Target, an ATP/GTP-binding protein from Micrococcaceae: MTPGQAAAALIKTFQLKGVEIGSTTEESGKGAVGLPVWLWVKNQGDTLAWGPYVKTATLGGVTVTATARVVNVAYSMGDGQTVVCSNPGTVYLEGNGNTDSPTCGYRYATMSPSNGAQPYTITATSNWEVAWTATGGAGGAIGTTTQGQMQARIGELQSVNVDR

Starting binder, a nanobody (VHH): QVQLVESGGGMVQPGGSLRLSCAASGFTFSSYAMSWVRRAPGKGPEWVSTIDSITDRTSYADSVKGRFTISRDNAKNTLYLQMNSLKPEDTALYYCATWVFISGRWTLHWGQGTQVTVSS

Modelled complex:
Amino acid sequence: MTPGQAAAALIKTFQLKGVEIGSTTEESGKGAVGLPVWLWVKNQGDTLAWGPYVKTATLGGVTVTATARVVNVAYSMGDGQTVVCSNPGTVYLEGNGNTDSPTCGYRYATMSPSNGAQPYTITATSNWEVAWTATGGAGGAIGTTTQGQMQARIGELQSVNVDR
Amino acid sequence: QVQLVESGGGMVQPGGSLRLSCAASGFTFSSYAMSWVRRAPGKGPEWVSTIDSITDRTSYADSVKGRFTISRDNAKNTLYLQMNSLKPEDTALYYCATWVFISGRWTLHWGQGTQVTVSS
């Protein structure tokens, strides 16, 4: 088994997790065009979801140490746009008001399908760097991904403010 | 250094099929997740599908699930997208894309794209 083959085999055992998406749309169950959306990683305290996660094993006579960490999270927002955040985002708190996230945010320009009656699916893809070293001085990096999803209904701002 | 070259696009009638290819060079292909992204006329880039580097895990945008299949051949350094039951809204320039570690940092790379046109 080559060092690289041993590293790949070890990394498959990690069972890395996708993000549990936090969002201002989750709290109310809906949002509106033009309102700030905050995005954050609810499970960032779990090393299998955010890193760093370290494991050492001997596979086929090769001892490998691998360290996995999230480099960024790419959020497909469901409207054809992607937000890339190189941080876990900021948890929205009641005192923040109607402001943009300081770290990881978005504003929808279009309502979700059926005038907001159907949701966008937000897919968060975590891009992981797994750096590894092996006996004999070999080393490298492997990129792998994990995913999480949530639903967000985005209505018209006028619809939120006006009885229809 | 990193090169991604897409091919296999063309014109097809609705309901038809195409298979896209992406030839990769300049990096260790098997070590990185690969994605397809498309750009329709007048729109920004839209993520289509991703295949992981280590697991067999694949993922798809809702708009293409059940119709498109991503795959890779690490021996040939080639990424594929099998596109079935094509619709006019699938008309776009399709690129392959990857995040790679080169020269001490992670950078995003994509090719020139291959055009898919679905005309009714």

The site lay mainly on target strands, including V71 and N72, N127 to E129, and A141 to T145, with helix residues I11 and K12 alongside. The binder met it with its three variable loops, CDR1 to CDR3, and part of its framework. Numbering is sequential along each chain.

All structures were modelled, and binding effects were predicted from them rather than measured. Each step was compared with the parent, the best design up to that point.

## Step 1: positions 32, 52 and 59

Substituting Y to F at binder position 32, D to E at 52 and S to D at 59 weakened predicted binding. In CDR2, D52 had hydrogen-bonded to target T144 and T145, and S59 to target Q147, while Y32 in CDR1 only grazed the surface. The variant had no reliable pose. Disturbed hydrogen bonds were a plausible cause, but no substitution was isolated.

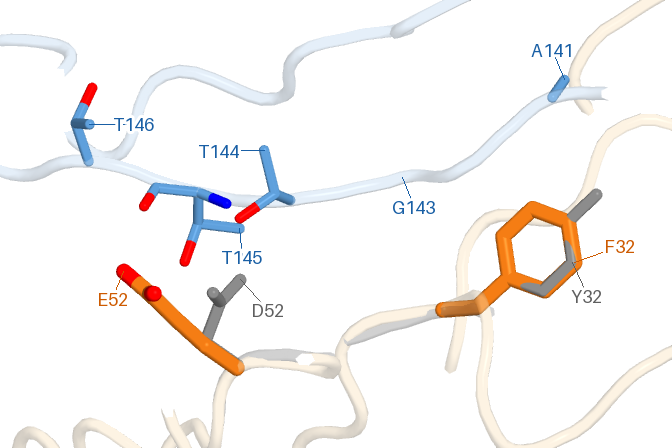
D to E at 52 and Y to F at 32 on the parent's pose, with old side chains gray, new ones orange and target residues, including G143 to T145, blue. Here and below, any dashes link polar atoms that lie close in one sampled model; a bond that most other predictions lack is treated as absent in the text.

## Step 2: position 54

With I to M at position 54, modelled binding dropped. This CDR2 residue had rested against target I11, K12 and I142, and the variant could not be placed with confidence. Branched isoleucine may have fitted this largely nonpolar patch better than flexible methionine.

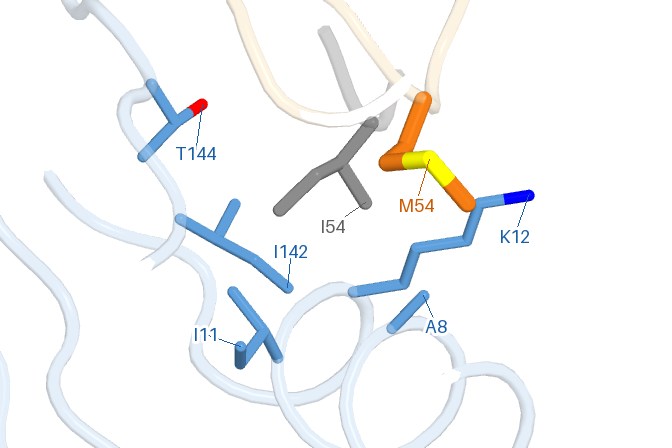
I to M at 54, overlaid on the parent's pose near target I11, K12 and I142.

## Step 3: positions 31 and 52

The binder bearing S to F at position 31 and D to Y at 52 was predicted to engage the target less tightly than the parent. S31 in CDR1 had touched target I142 and shared a backbone hydrogen bond with target G143. No dependable pose emerged, perhaps because one or both rings crowded this strand.

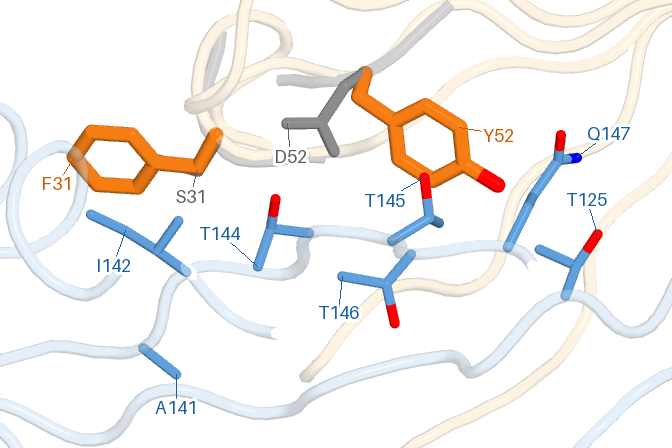
S to F at 31 and D to Y at 52 on the parent's pose, near target I142, T144 and T145.

## Step 4: position 106

W to V at position 106 pushed predicted binding sharply upward, and this variant became the parent. In CDR3, W106 had contacted target V71, E129 and G143 and hydrogen-bonded to E129, whereas valine only brushed V71. Elsewhere, binder A33 gained a backbone hydrogen bond with target G143, I54 reached target T144, and W99 reached target V84. Removing the bulky indole probably let the rest of the binder seat better.

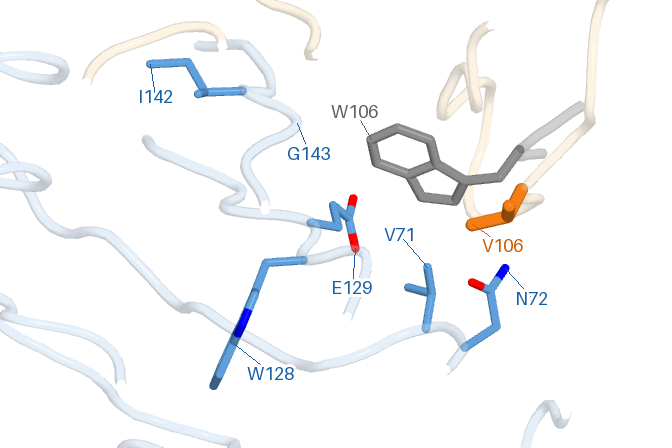
W to V at 106, near target V71, E129 and G143.

## Step 5: position 54

After I to W at position 54, the binder was expected to bind far less readily. I54 had nestled against target I11, K12 and T144, and the variant lacked a credible pose. Together with the methionine result, this suggested little tolerance for a longer or larger side chain.

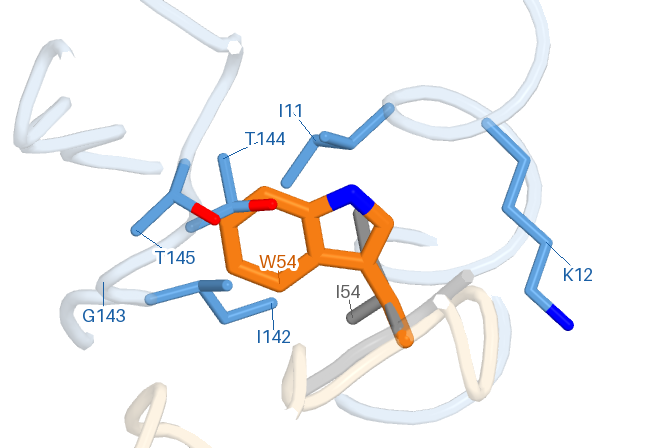
I to W at 54 on the parent's pose, near target I11, K12 and T144.

## Step 6: positions 31 and 99

The effect of S to L at position 31 and W to Y at 99 was to weaken predicted binding greatly. S31 had adjoined target I142, and W99 in CDR3 had lain against target N72, V84 and N127. Crowding by leucine or reduced coverage by tyrosine could have contributed, although no reliable pose supported either reading.

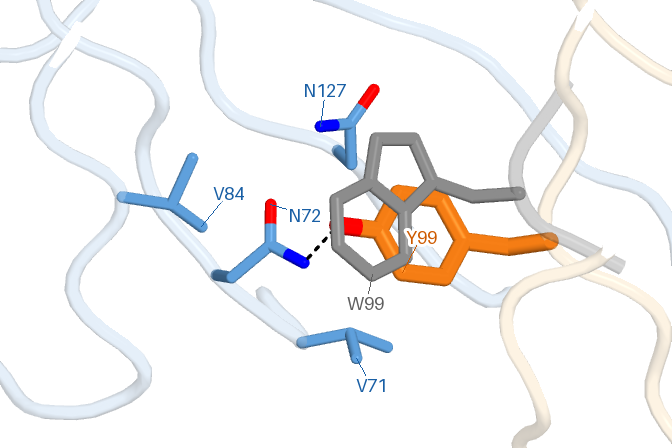
W to Y at 99, near target N72, V84 and N127.

## Step 7: positions 32, 53 and 59

When Y to F at position 32, S to P at 53 and S to M at 59 were tried, modelled binding fell steeply. F32 kept tyrosine's contact with target G143. P53 lost serine's hydrogen bond to the G143 backbone, and M59 touched target Q147 without the former hydrogen bond. Binder D52 and I54 also lost packing, suggesting that CDR2 had loosened.

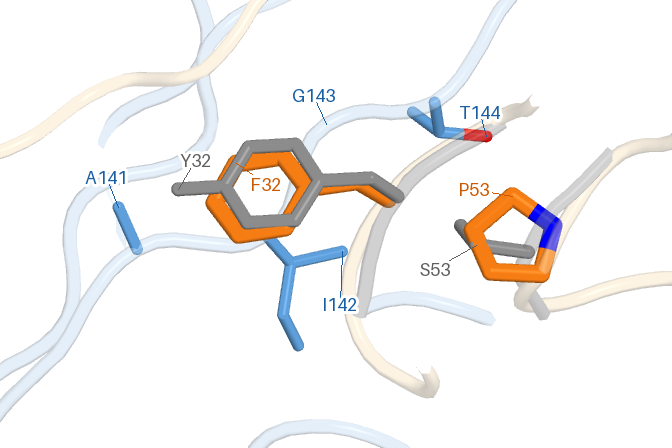
S to P at 53 and Y to F at 32, near target A141 to T144.

## Step 8: position 52

The binder with D to Y at position 52 was predicted to hold the target far less tightly than the parent. D52 had hydrogen-bonded to target T144 and the T145 backbone, and the variant's placement was uncertain. This single substitution suggested that a large ring could not stand in for the short carboxylate.

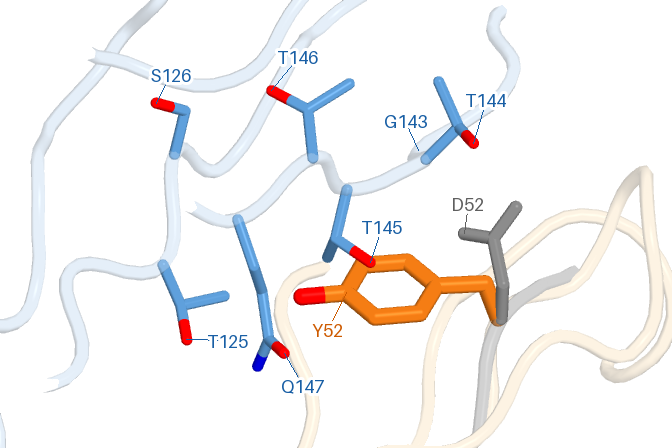
D to Y at 52 on the parent's pose, near target T144 and T145.

## Step 9: positions 32 and 101

Y to N at position 32 with F to W at 101 drove computed binding far downward. Y32 had covered target G143, and F101 in CDR3 had met target V71 and E129. With no trustworthy pose, the loss of one ring could not be separated from the enlargement of the other.

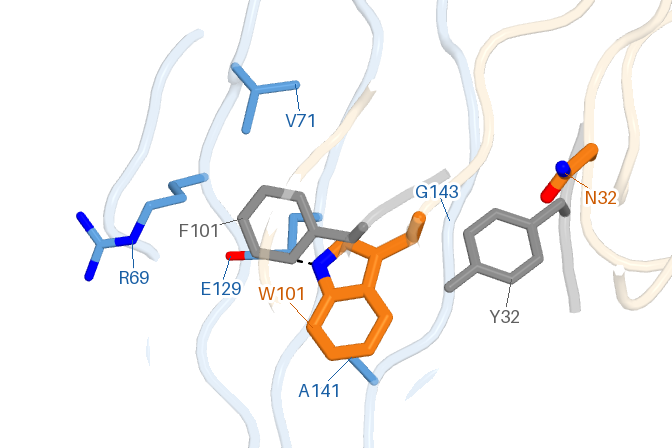
Y to N at 32 and F to W at 101, near target V71, E129 and G143.

## Step 10: positions 57, 103 and 106

Given R to N at position 57, S to R at 103 and V to W at 106, the binder was expected to bind much less readily. R57 in CDR2 had skimmed target T145 and T146, V106 had brushed target V71, and S103 had no stable contact. No convincing pose was obtained. Step 4 made the returning tryptophan the likeliest cause.

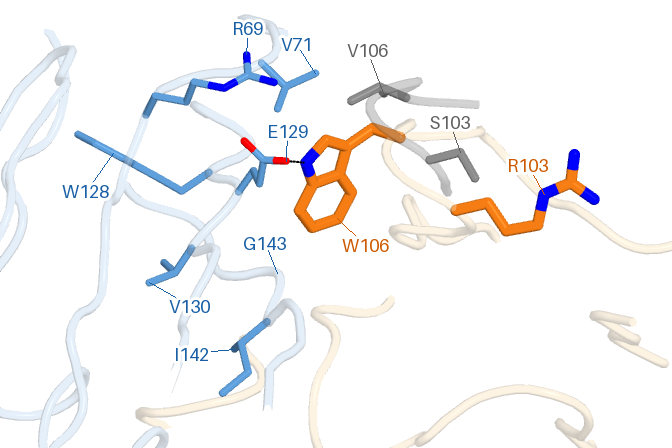
V to W at 106 and S to R at 103, near target V71, W128 and E129.

## Step 11: positions 31 and 101

S to N at position 31 and F to S at 101 strengthened predicted binding, and both were carried forward. N31 preserved the contact with target I142 and the backbone bond with G143. S101 gave up target V71 but hydrogen-bonded to target E129, which binder V106 now also touched. A hydroxyl plausibly suited this acidic residue better than a phenyl ring, although neither substitution was tested alone.

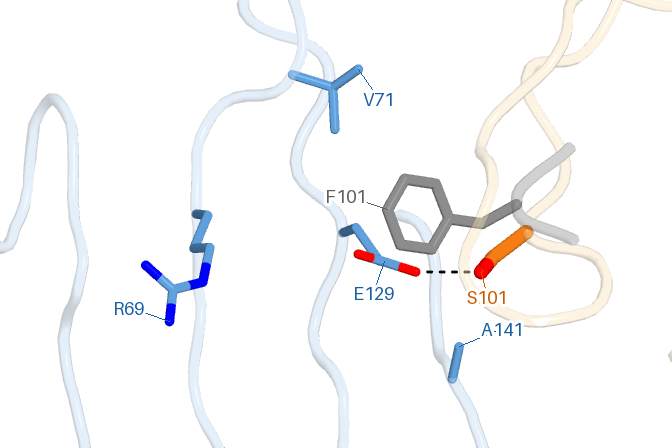
F to S at 101, near target V71 and E129.

## Step 12: position 99

With W to Q at position 99, modelled binding declined. Glutamine hydrogen-bonded to target N72 and still met N127, but lost tryptophan's packing against N72 and V84. The new bond apparently did not make up for the broad ring surface.

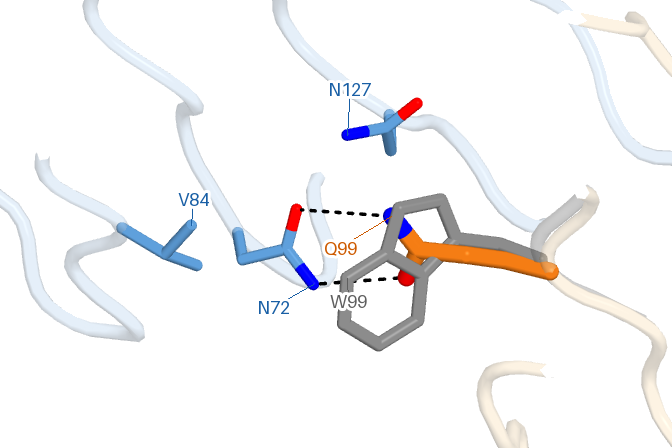
W to Q at 99, near target N72, V84 and N127.

## Step 13: position 99

The binder carrying W to E at position 99 was predicted to engage the target far less tightly than the parent. It had no reliable pose. Glutamate probably sacrificed tryptophan's coverage of target N72, V84 and N127 while adding a charge that was costly to bury.

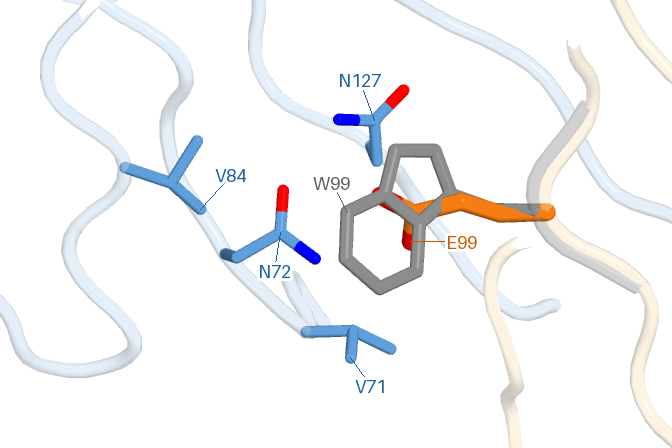
W to E at 99 on the parent's pose, near target N72, V84 and N127.

## Step 14: positions 53, 59 and 104

S to R at positions 53 and 59, with G to E at 104, sent predicted binding sharply downward. The serines had hydrogen-bonded to target G143 and Q147, and G104 in CDR3 had lightly touched target E129. The variant could not be confidently placed, possibly because long, charged side chains did not fit where small ones had sat.

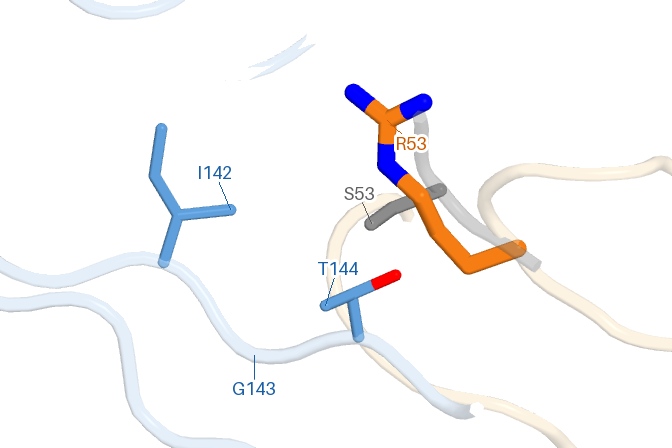
S to R at 53, near target I142 to T144.

## Step 15: positions 33, 101 and 106

Following A to T at position 33, S to F at 101 and V to W at 106, the binder was expected to bind far less readily. A33 in CDR1 had bonded to the target G143 backbone, while S101 and V106 had met target E129. No dependable pose resulted. Restoring both bulky CDR3 residues may have undone earlier gains, and threonine's role remained unresolved.

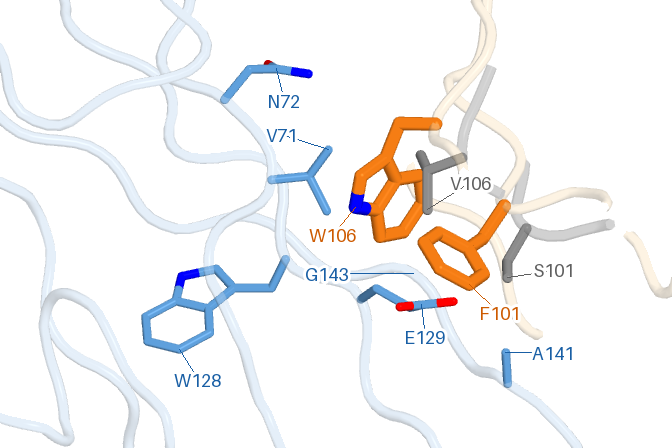
S to F at 101 and V to W at 106 on the parent's pose, near target V71 and E129.

## Step 16: positions 57, 101 and 106

Together, R to I at position 57, S to T at 101 and V to F at 106 strengthened predicted binding and were retained. I57 made no lasting contact, where arginine had made only faint ones. T101 kept the hydrogen bond to target E129 and touched A141. F106 extended valine's contacts with target V71 and E129 to N127 and W128. Binder Y32 gained contact with target I142 and a hydrogen bond to the A141 backbone. Phenylalanine may have filled space that tryptophan overfilled, but its contribution was not isolated.

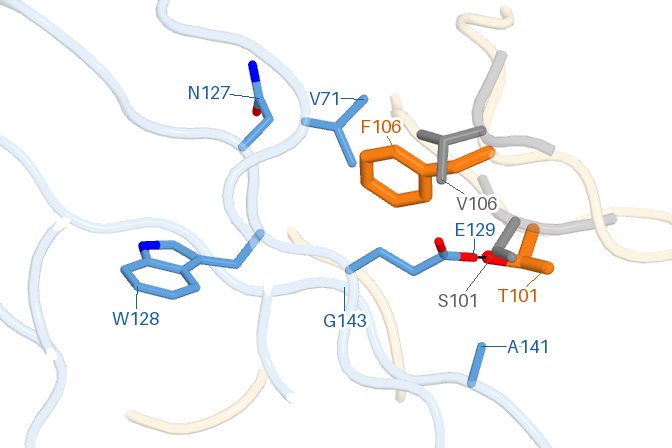
V to F at 106 and S to T at 101, near target V71, N127 to E129 and A141.

## The resulting design and the site's preferences

The step 16 variant ranked best overall, with a confidently modelled interface and far better predicted binding than the start.

Its sequence: QVQLVESGGGMVQPGGSLRLSCAASGFTFSNYAMSWVRRAPGKGPEWVSTIDSITDITSYADSVKGRFTISRDNAKNTLYLQMNSLKPEDTALYYCATWVTISGRFTLHWGQGTQVTVSS

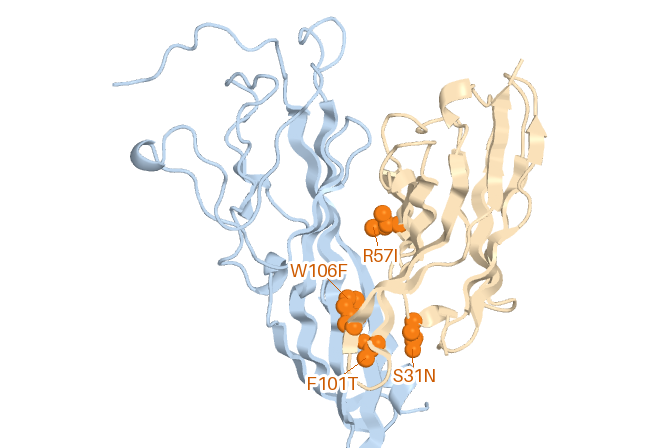
The final complex, with the target pale blue, the binder pale orange and side chains that differ from the start as orange spheres.

The predictions favored a close fit along target A141 to T145, with backbone hydrogen bonds from binder N31 and A33 and support from Y32. In CDR2 they favored short hydrogen-bonding side chains at D52, S53 and S59, and branched, nonpolar I54 against the target helix. Framework E46, W47 and D62 also made contacts but were never varied.

In CDR3, the predictions favored broad, aromatic W99, a small hydroxyl-bearing residue at 101 facing target E129, and valine or phenylalanine at 106. They disfavored tryptophan at 106, methionine or tryptophan at 54, tyrosine at 52, glutamine or glutamate at 99, and combinations that replaced S53 or S59.